# Side-chain swaps in a minibinder against a RES/Xre antitoxin

The starting design was a 78-residue minibinder with two helices, rich in arginine, lysine and glutamate. It could not be placed on its target with any confidence. That target was the antitoxin of a type II RES/Xre toxin-antitoxin system from Hyphomicrobiales, or possibly one domain of it.

Starting design: MSEKERYKKAIMELLEGFNKLRKEYRRLRKALAEAEKSGNWRANRRKRERILRRMREVRRGMRNIEELIAELAKKIAQ

Target: MKSDIKLPVAPEQEYAGFAEQSAQPLDAVERLDGILQDALQHALNGAPVEMKPAQFKVLQQFYSVAELNDLIIPKRTLARRTAGKKNLTVDESDKALRVARITVEAERVFGNPEKSGRWLRRPTTALAGRAPIELLKTETGAKAVEELLAQIDHGIFA

Backbone model:
């Protein structure tokens, strides 16, 4: 009897983990837009904005867990929020919403999540040799990225 | 109606307009991808240029709406 060669099988769970980070980009961008609009409505009503773990998970379709841990919420803290089904704090949610806003704006400017994702990670002289994603840790840095996106949008089709 | 309620109502109307522009933008992205698959490069270039110009107009409109919403939201917070 001959044994068959085992084909390498990408675990559906591991690819599903990447799919959570790389699911249909248009749907994920629409989810981020909805999250941003919901946060605005809560703020307009005077309610604290505390992002649910399921809402935060949408960002994993655009960023690795390591990138999100660096930008928004430490690894252990995120694990606690997820396991306990607890919302992010107001400060963590502000950081997540900042990243979400830049993500949506970059996708609009480049028209393609792959192009916007590459741009976010590409060092550029306009940002003193830093990649845009590195600047998203602070509100001041995020504003610089927003301004650069506006300049690119005008220059791309001028 | 109070001034703050007037601002909130204006923001909701702006969000409706924003969502219409976002839907148009997605349709334009699909049209761009389809135009890039066509074989006639000269006709495709002109078609692509028209689509890209409209996409720029839509992006600018969306950005203008977001800026106005941000201004109104600041007035509500004051």
């Amino acid at each position: 009897m001959k044994s068959d060669i085992k084909l390498p099988v990408a675990p559906e769970q591991e690819y599903a983990g990447f799919a959570e980070q790389s699911a249909q980009p248009l749907d994920a961008v629409e989810r981020l837009d909805g999250i941003l609009q919901d946060a605005l409505q809560h703020a307009l009503n005077g309610a604290p904005v505390e992002m649910k773990p399921a809402q935060f998970k949408v960002l994993q379709q655009f960023y690795s867990v390591a990138e999100l841990n660096d930008l928004i919420i430490p690894k252990r803290t995120l694990a606690r929020r997820t396991a306990g089904k607890k919302n992010l704090t107001v400060d963590e949610s502000d950081k997540a919403l900042r990243v979400a806003r830049i993500t949506v704006e970059a996708e609009r400017v480049f028209g393609n999540p792959e192009k916007s994702g590459r741009w976010l990670r590409r060092p550029t002289t306009a940002l003193a040799g830093r990649a845009p994603i590195e600047l998203l840790k602070t509100e001041t840095g995020a504003k610089a990225v927003e301004e650069l996106l506006a300049q690119i949008d005008h220059g791309i089709f001028a | 109606m109070s001034e703050k309620e007037r601002y909130k109502k204006a923001i909701m109307e702006l969000l409706e307009g924003f969502n219409k522009l976002r839907k148009e933008y997605r349709r334009l992205r699909k049209a761009l991808a389809e135009a890039e698959k066509s074989g006639n490069w000269r006709a495709n270039r002109r078609k692509r240029e028209r689509i890209l110009r409209r996409m720029r107009e839509v992006r600018r409109g969306m950005r203008n709406i977001e800026e106005l919403i941000a201004e109104l939201a600041k007035k509500i917070a004051q």

All structures and binding changes described here were computed, and none was measured experimentally. Each candidate was made from the best design so far, called the reference, and compared with it.

## Candidate 1

The binder swaps R26->K + R56->F left predicted affinity about the same. The first kept a positive charge on helix 1, while the second exchanged one on helix 2 for an aromatic ring. The binder still lacked a reliable placement, and the starting design remained the reference.

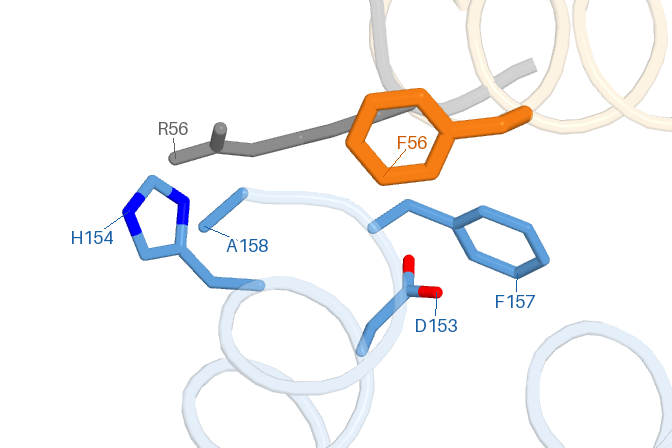
R56->F near target D153, H154 and F157, with the old side chain in gray, the new one in orange and target residues in blue. Throughout, dashed lines are the polar contacts of just the one model drawn; the text counts only contacts that most of the models share.

## Candidate 2

With Y25->D + R56->W, the binder was predicted to bind more weakly. Helix 1 traded a ring for a short acid, and helix 2 gained a bulky indole. Neither design docked convincingly, so contacts could not explain the loss.

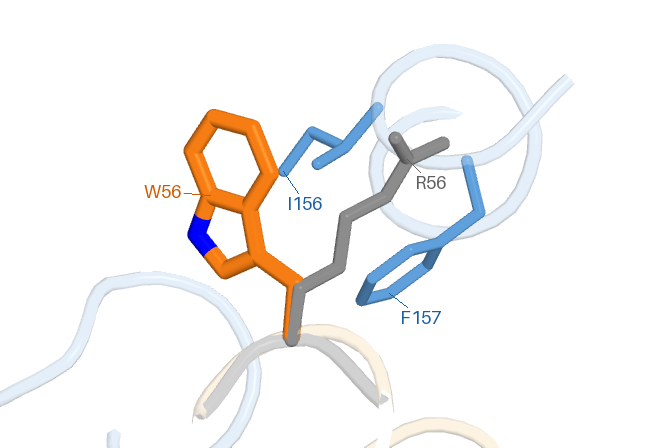
R56->W beside target I156 and F157, with the old binder overlaid on the new pose.

## Candidate 3

The predicted effect of R29->E + R63->E was negative. Each helix had one positive charge reversed, which might disfavor an acidic surface, but there was no dependable pose against which to check that idea.

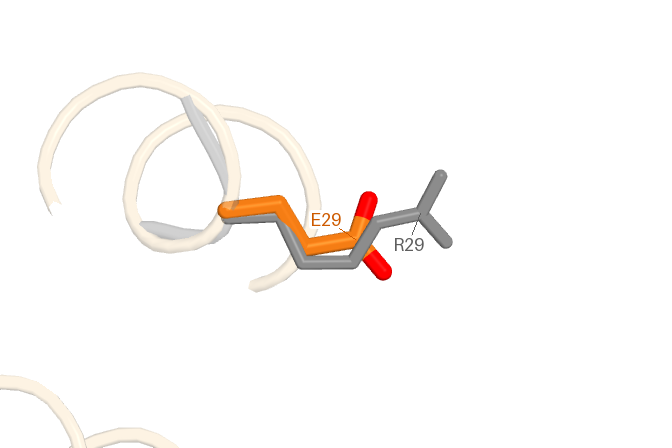
R29->E, with the old binder overlaid on the new pose and no target residue near enough to draw.

## Candidate 4

L52->I + R63->L, both on helix 2, lowered predicted affinity. Isoleucine branches close to the backbone and suits helices less than leucine does, while the second swap removed a charge. The binding mode stayed uncertain, and neither swap could be singled out.

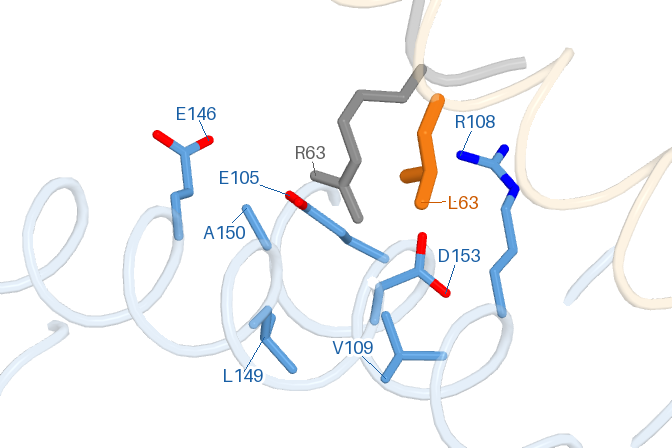
R63->L among target residues including E105, A150 and D153.

## Candidate 5

R63->E on its own was predicted to weaken binding. This reversal could therefore have accounted for the loss in candidate 3 without help from R29->E. It suggested that an acid was unwelcome at binder position 63, although no contacts could be assigned.

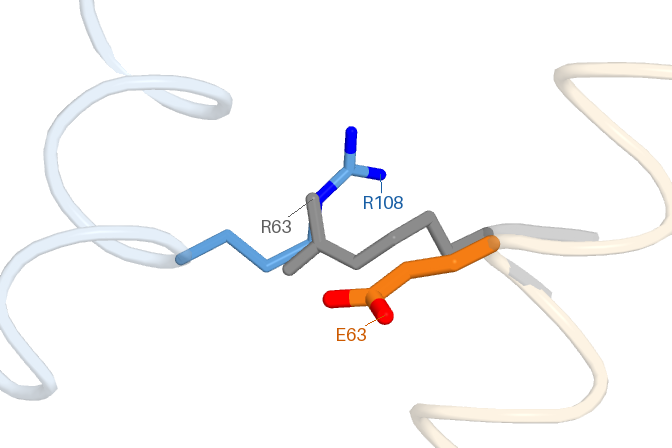
R63->E near target R108, with the old binder overlaid on the new pose.

## Candidate 6

For N19->D + R29->Q, predicted affinity was lower. Both swaps made helix 1 less positive, one by adding an acid and the other by removing a base. Without a trustworthy pose, the cause remained open.

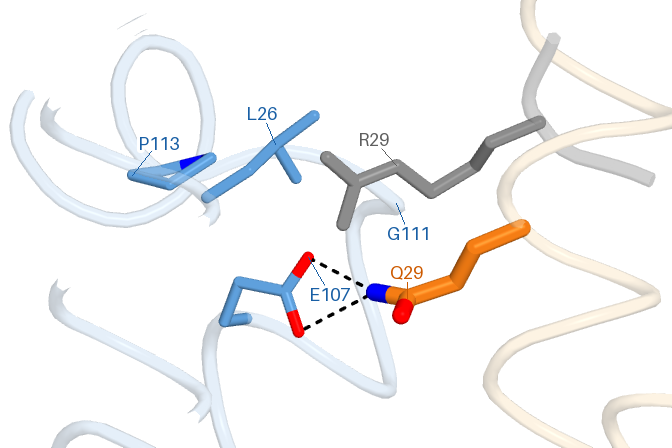
R29->Q near target L26, E107, G111 and P113.

## Candidate 7

Y25->P + R63->K had a negative predicted effect. Lysine preserved the charge on helix 2, whereas proline cannot donate a backbone hydrogen bond and may have distorted helix 1. The swaps were not separated, and the placement was again unreliable.

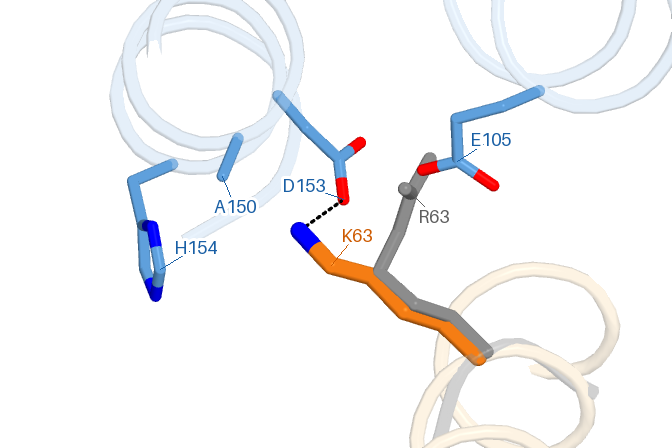
R63->K near target E105, A150, D153 and H154, with the old binder overlaid on the new pose.

## Candidate 8

The single swap L52->R made no appreciable difference to predicted binding. Replacing a hydrophobic side chain on helix 2 with another positive charge did not settle the pose, and the starting design was still the reference.

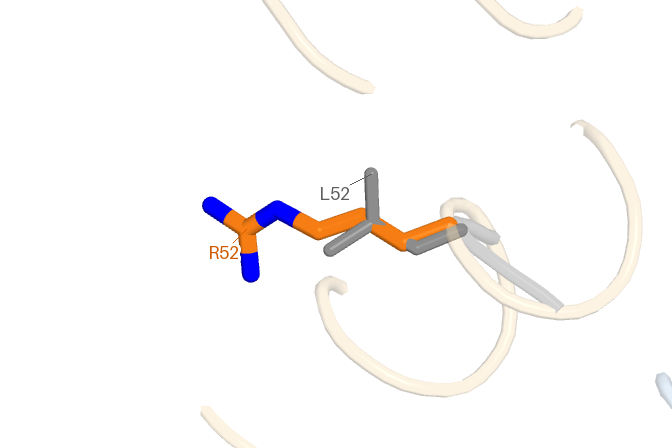
L52->R, with the old binder overlaid on the new pose and no target residue within drawing range.

## Candidate 9

The binder carrying R22->W + R56->Q was predicted to bind more weakly. It had lost an arginine from each helix, in exchange for a large ring and a neutral amide. No credible interface was available to explain the result.

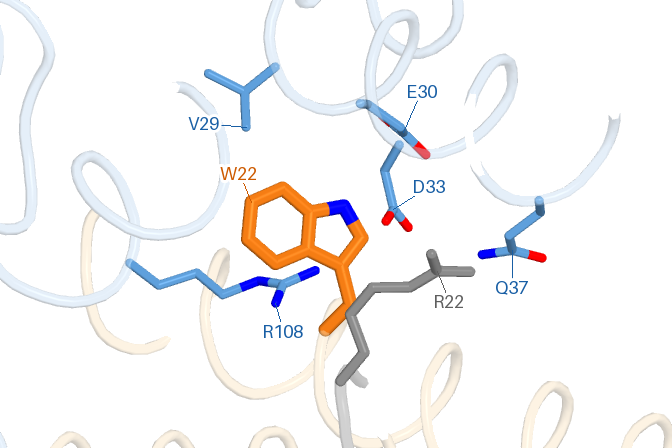
R22->W near target E30, D33, Q37 and R108.

## Candidate 10

F18->Y + E67->K raised predicted affinity by a large margin. A well-defined pose appeared for the first time, with binder Y18 on helix 1 hydrogen bonding to target D33 and R108 and packing against target Q37. Tyrosine adds a hydroxyl that can both donate and accept hydrogen bonds, a good match for an acid and a base lying close together.

Binder K67 on helix 2 made no lasting contact with the target, though it may have acted through overall charge or the binder's own fold. The contacts pointed to Y18, but neither swap was tested alone. Both were carried forward in the new reference.

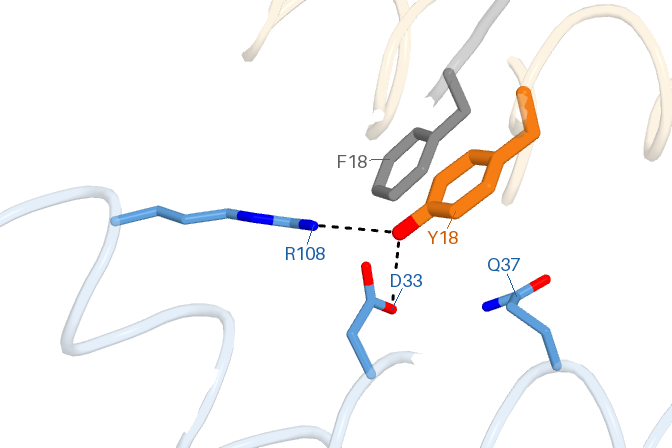
F18->Y with target D33, Q37 and R108.

## Candidate 11

After R22->E, predicted affinity was far lower. Binder R22 on helix 1 had formed salt bridges with target E30 and D33, hydrogen bonded to the backbone of E30 and packed against D33. With glutamate there, the pose was no longer reliable. An acid facing two acids would plausibly turn attraction into repulsion.

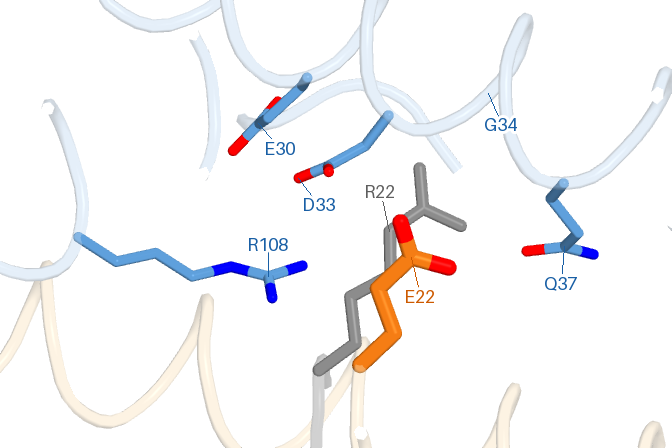
R22->E near target E30, D33, Q37 and R108.

## Candidate 12

The predicted effect of L15->Y was negative. Binder L15 on helix 1 had rested against target L40. Tyrosine kept that contact and added both packing and a hydrogen bond with target Q37. Elsewhere, however, binder Y18 lost its hydrogen bond to target D33, and binder R22 lost its bond to the backbone of target E30. The larger ring seemed to gain local contacts at the expense of the fit farther along the helix.

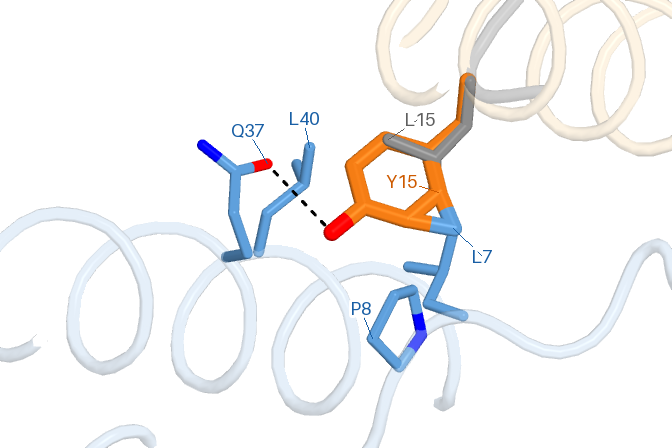
L15->Y near target Q37 and L40, with the old binder overlaid on the new pose.

## Candidate 13

With K8->R + Y18->K, the binder was predicted to bind much more weakly. Binder position 8 only grazed target L44, before and after. Binder K18 formed a salt bridge with target D33 but put a positive charge close to target R108, where tyrosine had hydrogen bonded to both.

The pose shifted. Binder L15 and R22 gained contacts with target Q37, and binder E66 paired with target R108, while binder R22 lost its bond to the target E30 backbone and binder Y25 came off R108. Lysine's mismatch with R108 was a likely cause of the loss, though it was not isolated.

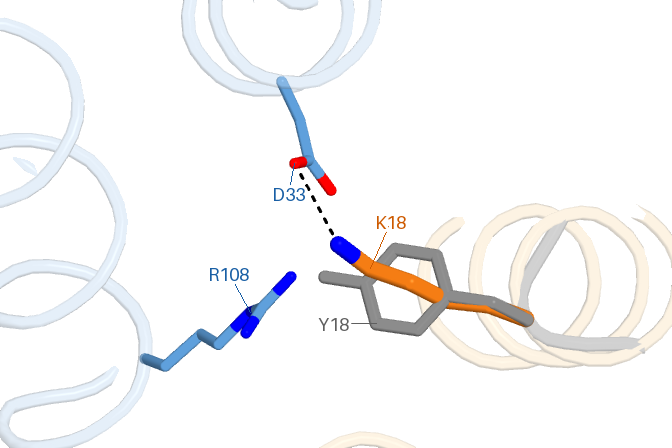
Y18->K with target D33 and R108, the old binder overlaid on the new pose.

## Candidate 14

L15->I + R63->Q sharply reduced predicted affinity, and the binder lost its defined placement. Binder L15 had packed against target L40. Binder R63 had bridged the target acids E105 and D153 while packing against E105 and A150. Neutral glutamine cannot form those salt bridges, although the altered branching at position 15 may also have mattered.

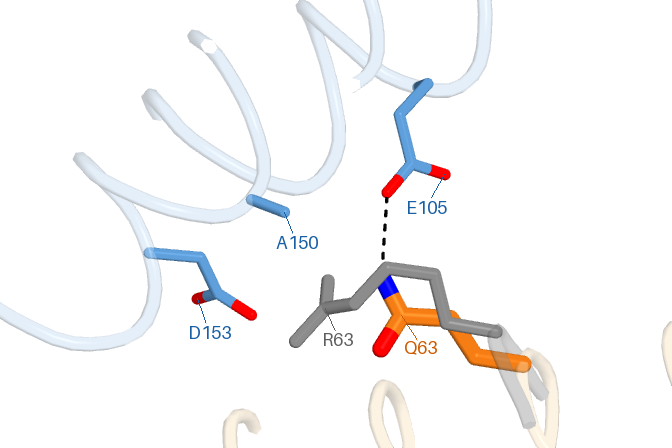
R63->Q near target E105, A150 and D153.

## Candidate 15

For R22->F + R63->N, the predicted effect was strongly negative. The two binder arginines had engaged separate acidic patches on the target, R22 at E30 and D33, and R63 at E105 and D153. Removing both charges probably explained why no convincing pose survived, but the share of each was unknown.

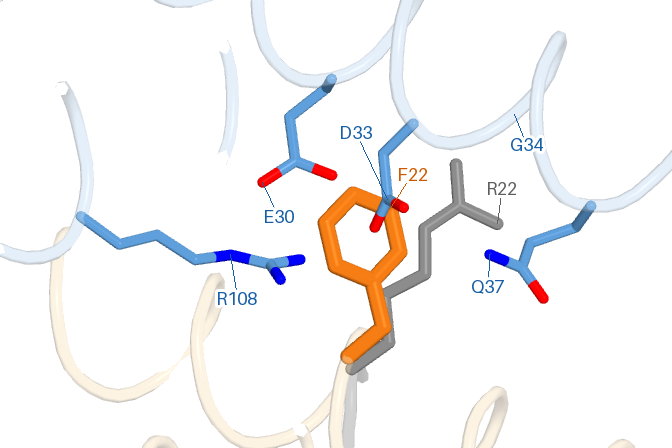
R22->F near target E30, D33 and Q37, with the variant overlaid on the earlier design's pose.

## Candidate 16

R22->K + R60->Q yielded a binder predicted to bind more tightly. Binder K22 kept the salt bridge to target D33 and hydrogen bonded to target Q37, giving up arginine's contacts with target E30. On helix 2, binder R60 had only brushed target H154, whereas Q60 packed against it and formed a hydrogen bond. The pose moved, and binder Y18 lost its bond to target D33.

Lysine retained the charge missing from the earlier variants at position 22, and a shorter, neutral amide may have suited the histidine. The gain could not be divided between them, and both entered the reference.

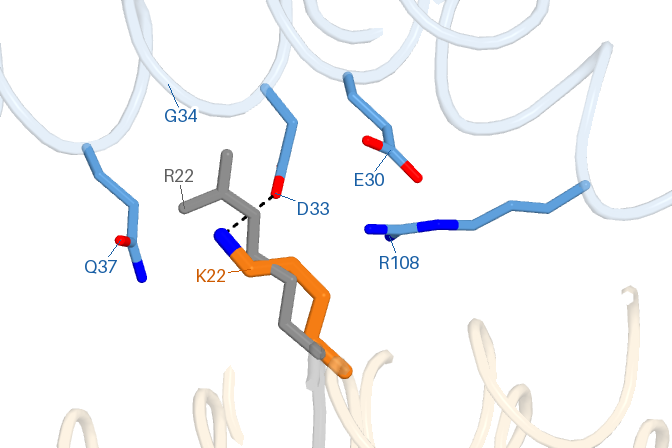
R22->K near target E30, D33, Q37 and R108.

## Candidate 17

Predicted affinity fell steeply with I11->D + E66->L, and the pose became uncertain. Binder I11 on helix 1 had packed against target L44, a hydrophobic partner poorly suited to aspartate. Binder E66 on helix 2 had formed a salt bridge with target R108 while lying near the like-charged target E105. The pair alone could not show which swap did the damage.

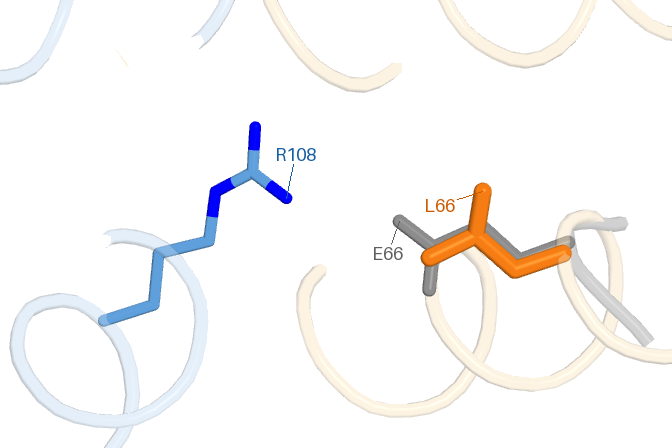
E66->L near target R108, with the variant overlaid on the earlier design's pose.

## Candidate 18

K8->L had a large negative predicted effect. Binder K8 on helix 1 had made only marginal contact with target L44, yet with leucine in its place the binder no longer docked reliably. So small a contact did not explain the size of the loss.

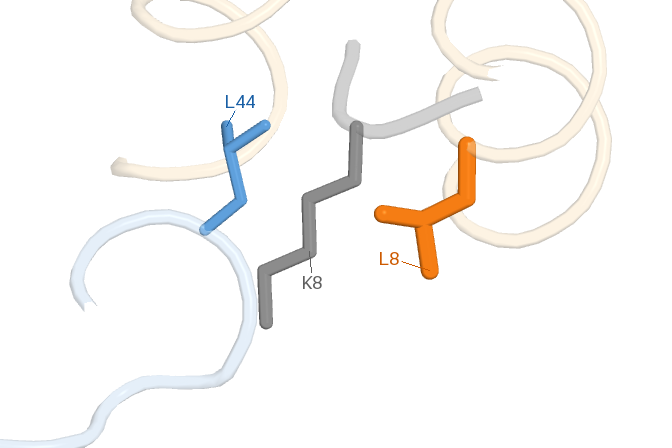
K8->L beside target L44.

## Candidate 19

With E66->L alone, predicted affinity was higher. Binder L66 had no persistent target contact, so the salt bridge to target R108 and the unfavorable approach to target E105 both disappeared. The pose adjusted: binder K8 now packed against target L44 and hydrogen bonded to its backbone, and binder Y18 regained its bond to target D33.

Relief of repulsion, or the better seating of helix 1, may have outweighed the lost salt bridge. The result also implicated I11->D in the decline of candidate 17. E66->L was retained.

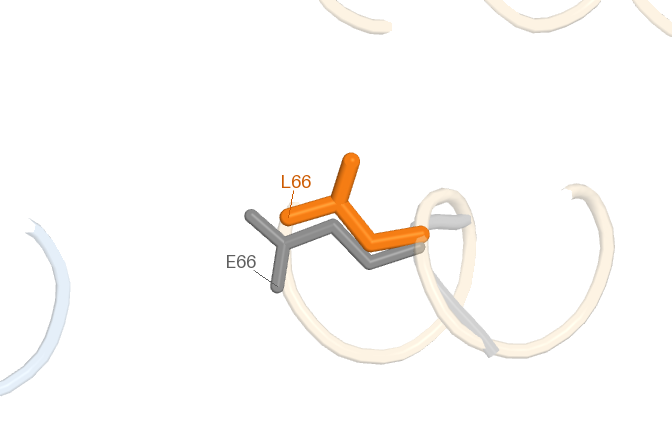
E66->L, with the old binder overlaid on the new pose and no target residue close enough to show.

## The final design

Candidate 19 was the best design overall, differing from the start by F18->Y + R22->K + R60->Q + E66->L + E67->K. It had a confidently modelled interface and was predicted to bind far more tightly than the starting design.

Final design: MSEKERYKKAIMELLEGYNKLKKEYRRLRKALAEAEKSGNWRANRRKRERILRRMREVRQGMRNILKLIAELAKKIAQ

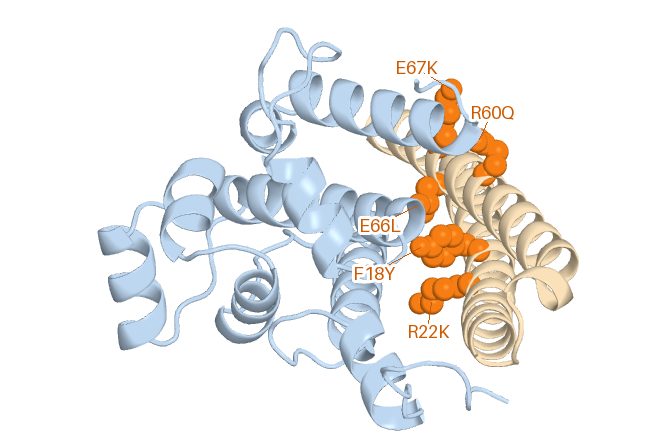
The final complex, with the target in pale blue, the binder in pale orange and side chains that differ from the start as orange spheres.

## What the predictions favored for this target

Along helix 1, the predictions favored hydrophobic packing at one end and polar pairing farther on. Binder I11 and L15 covered target L44 and L40, helped at L40 by I69 from helix 2, and binder K8 reached the L44 backbone. Tyrosine at binder position 18 linked target D33 and R108. Position 22 favored a positive side chain, with the final K22 bridging target E30 and D33. Binder R26 and R29 paired with target E30 and E107, and binder Y25 lay against target R108.

On helix 2, the favored arrangement set arginines against acids: binder R63 engaged target E105 and D153, and binder R59 also bridged D153. Glutamine at position 60 suited target H154, while leucine was preferred to glutamate at position 66. Several of these residues were never varied alone, so their roles rested largely on the modelled contacts.

Single swaps argued against acids at binder positions 22, 63 and 66, tyrosine at 15 and leucine at 8. Paired swaps suggested, less firmly, avoiding aspartate at 11, lysine at 18 and neutral replacements at 22 or 63. Overall, the predictions favored side chains compatible with all their target neighbors, since an added hydrogen bond or salt bridge did not ensure higher predicted affinity.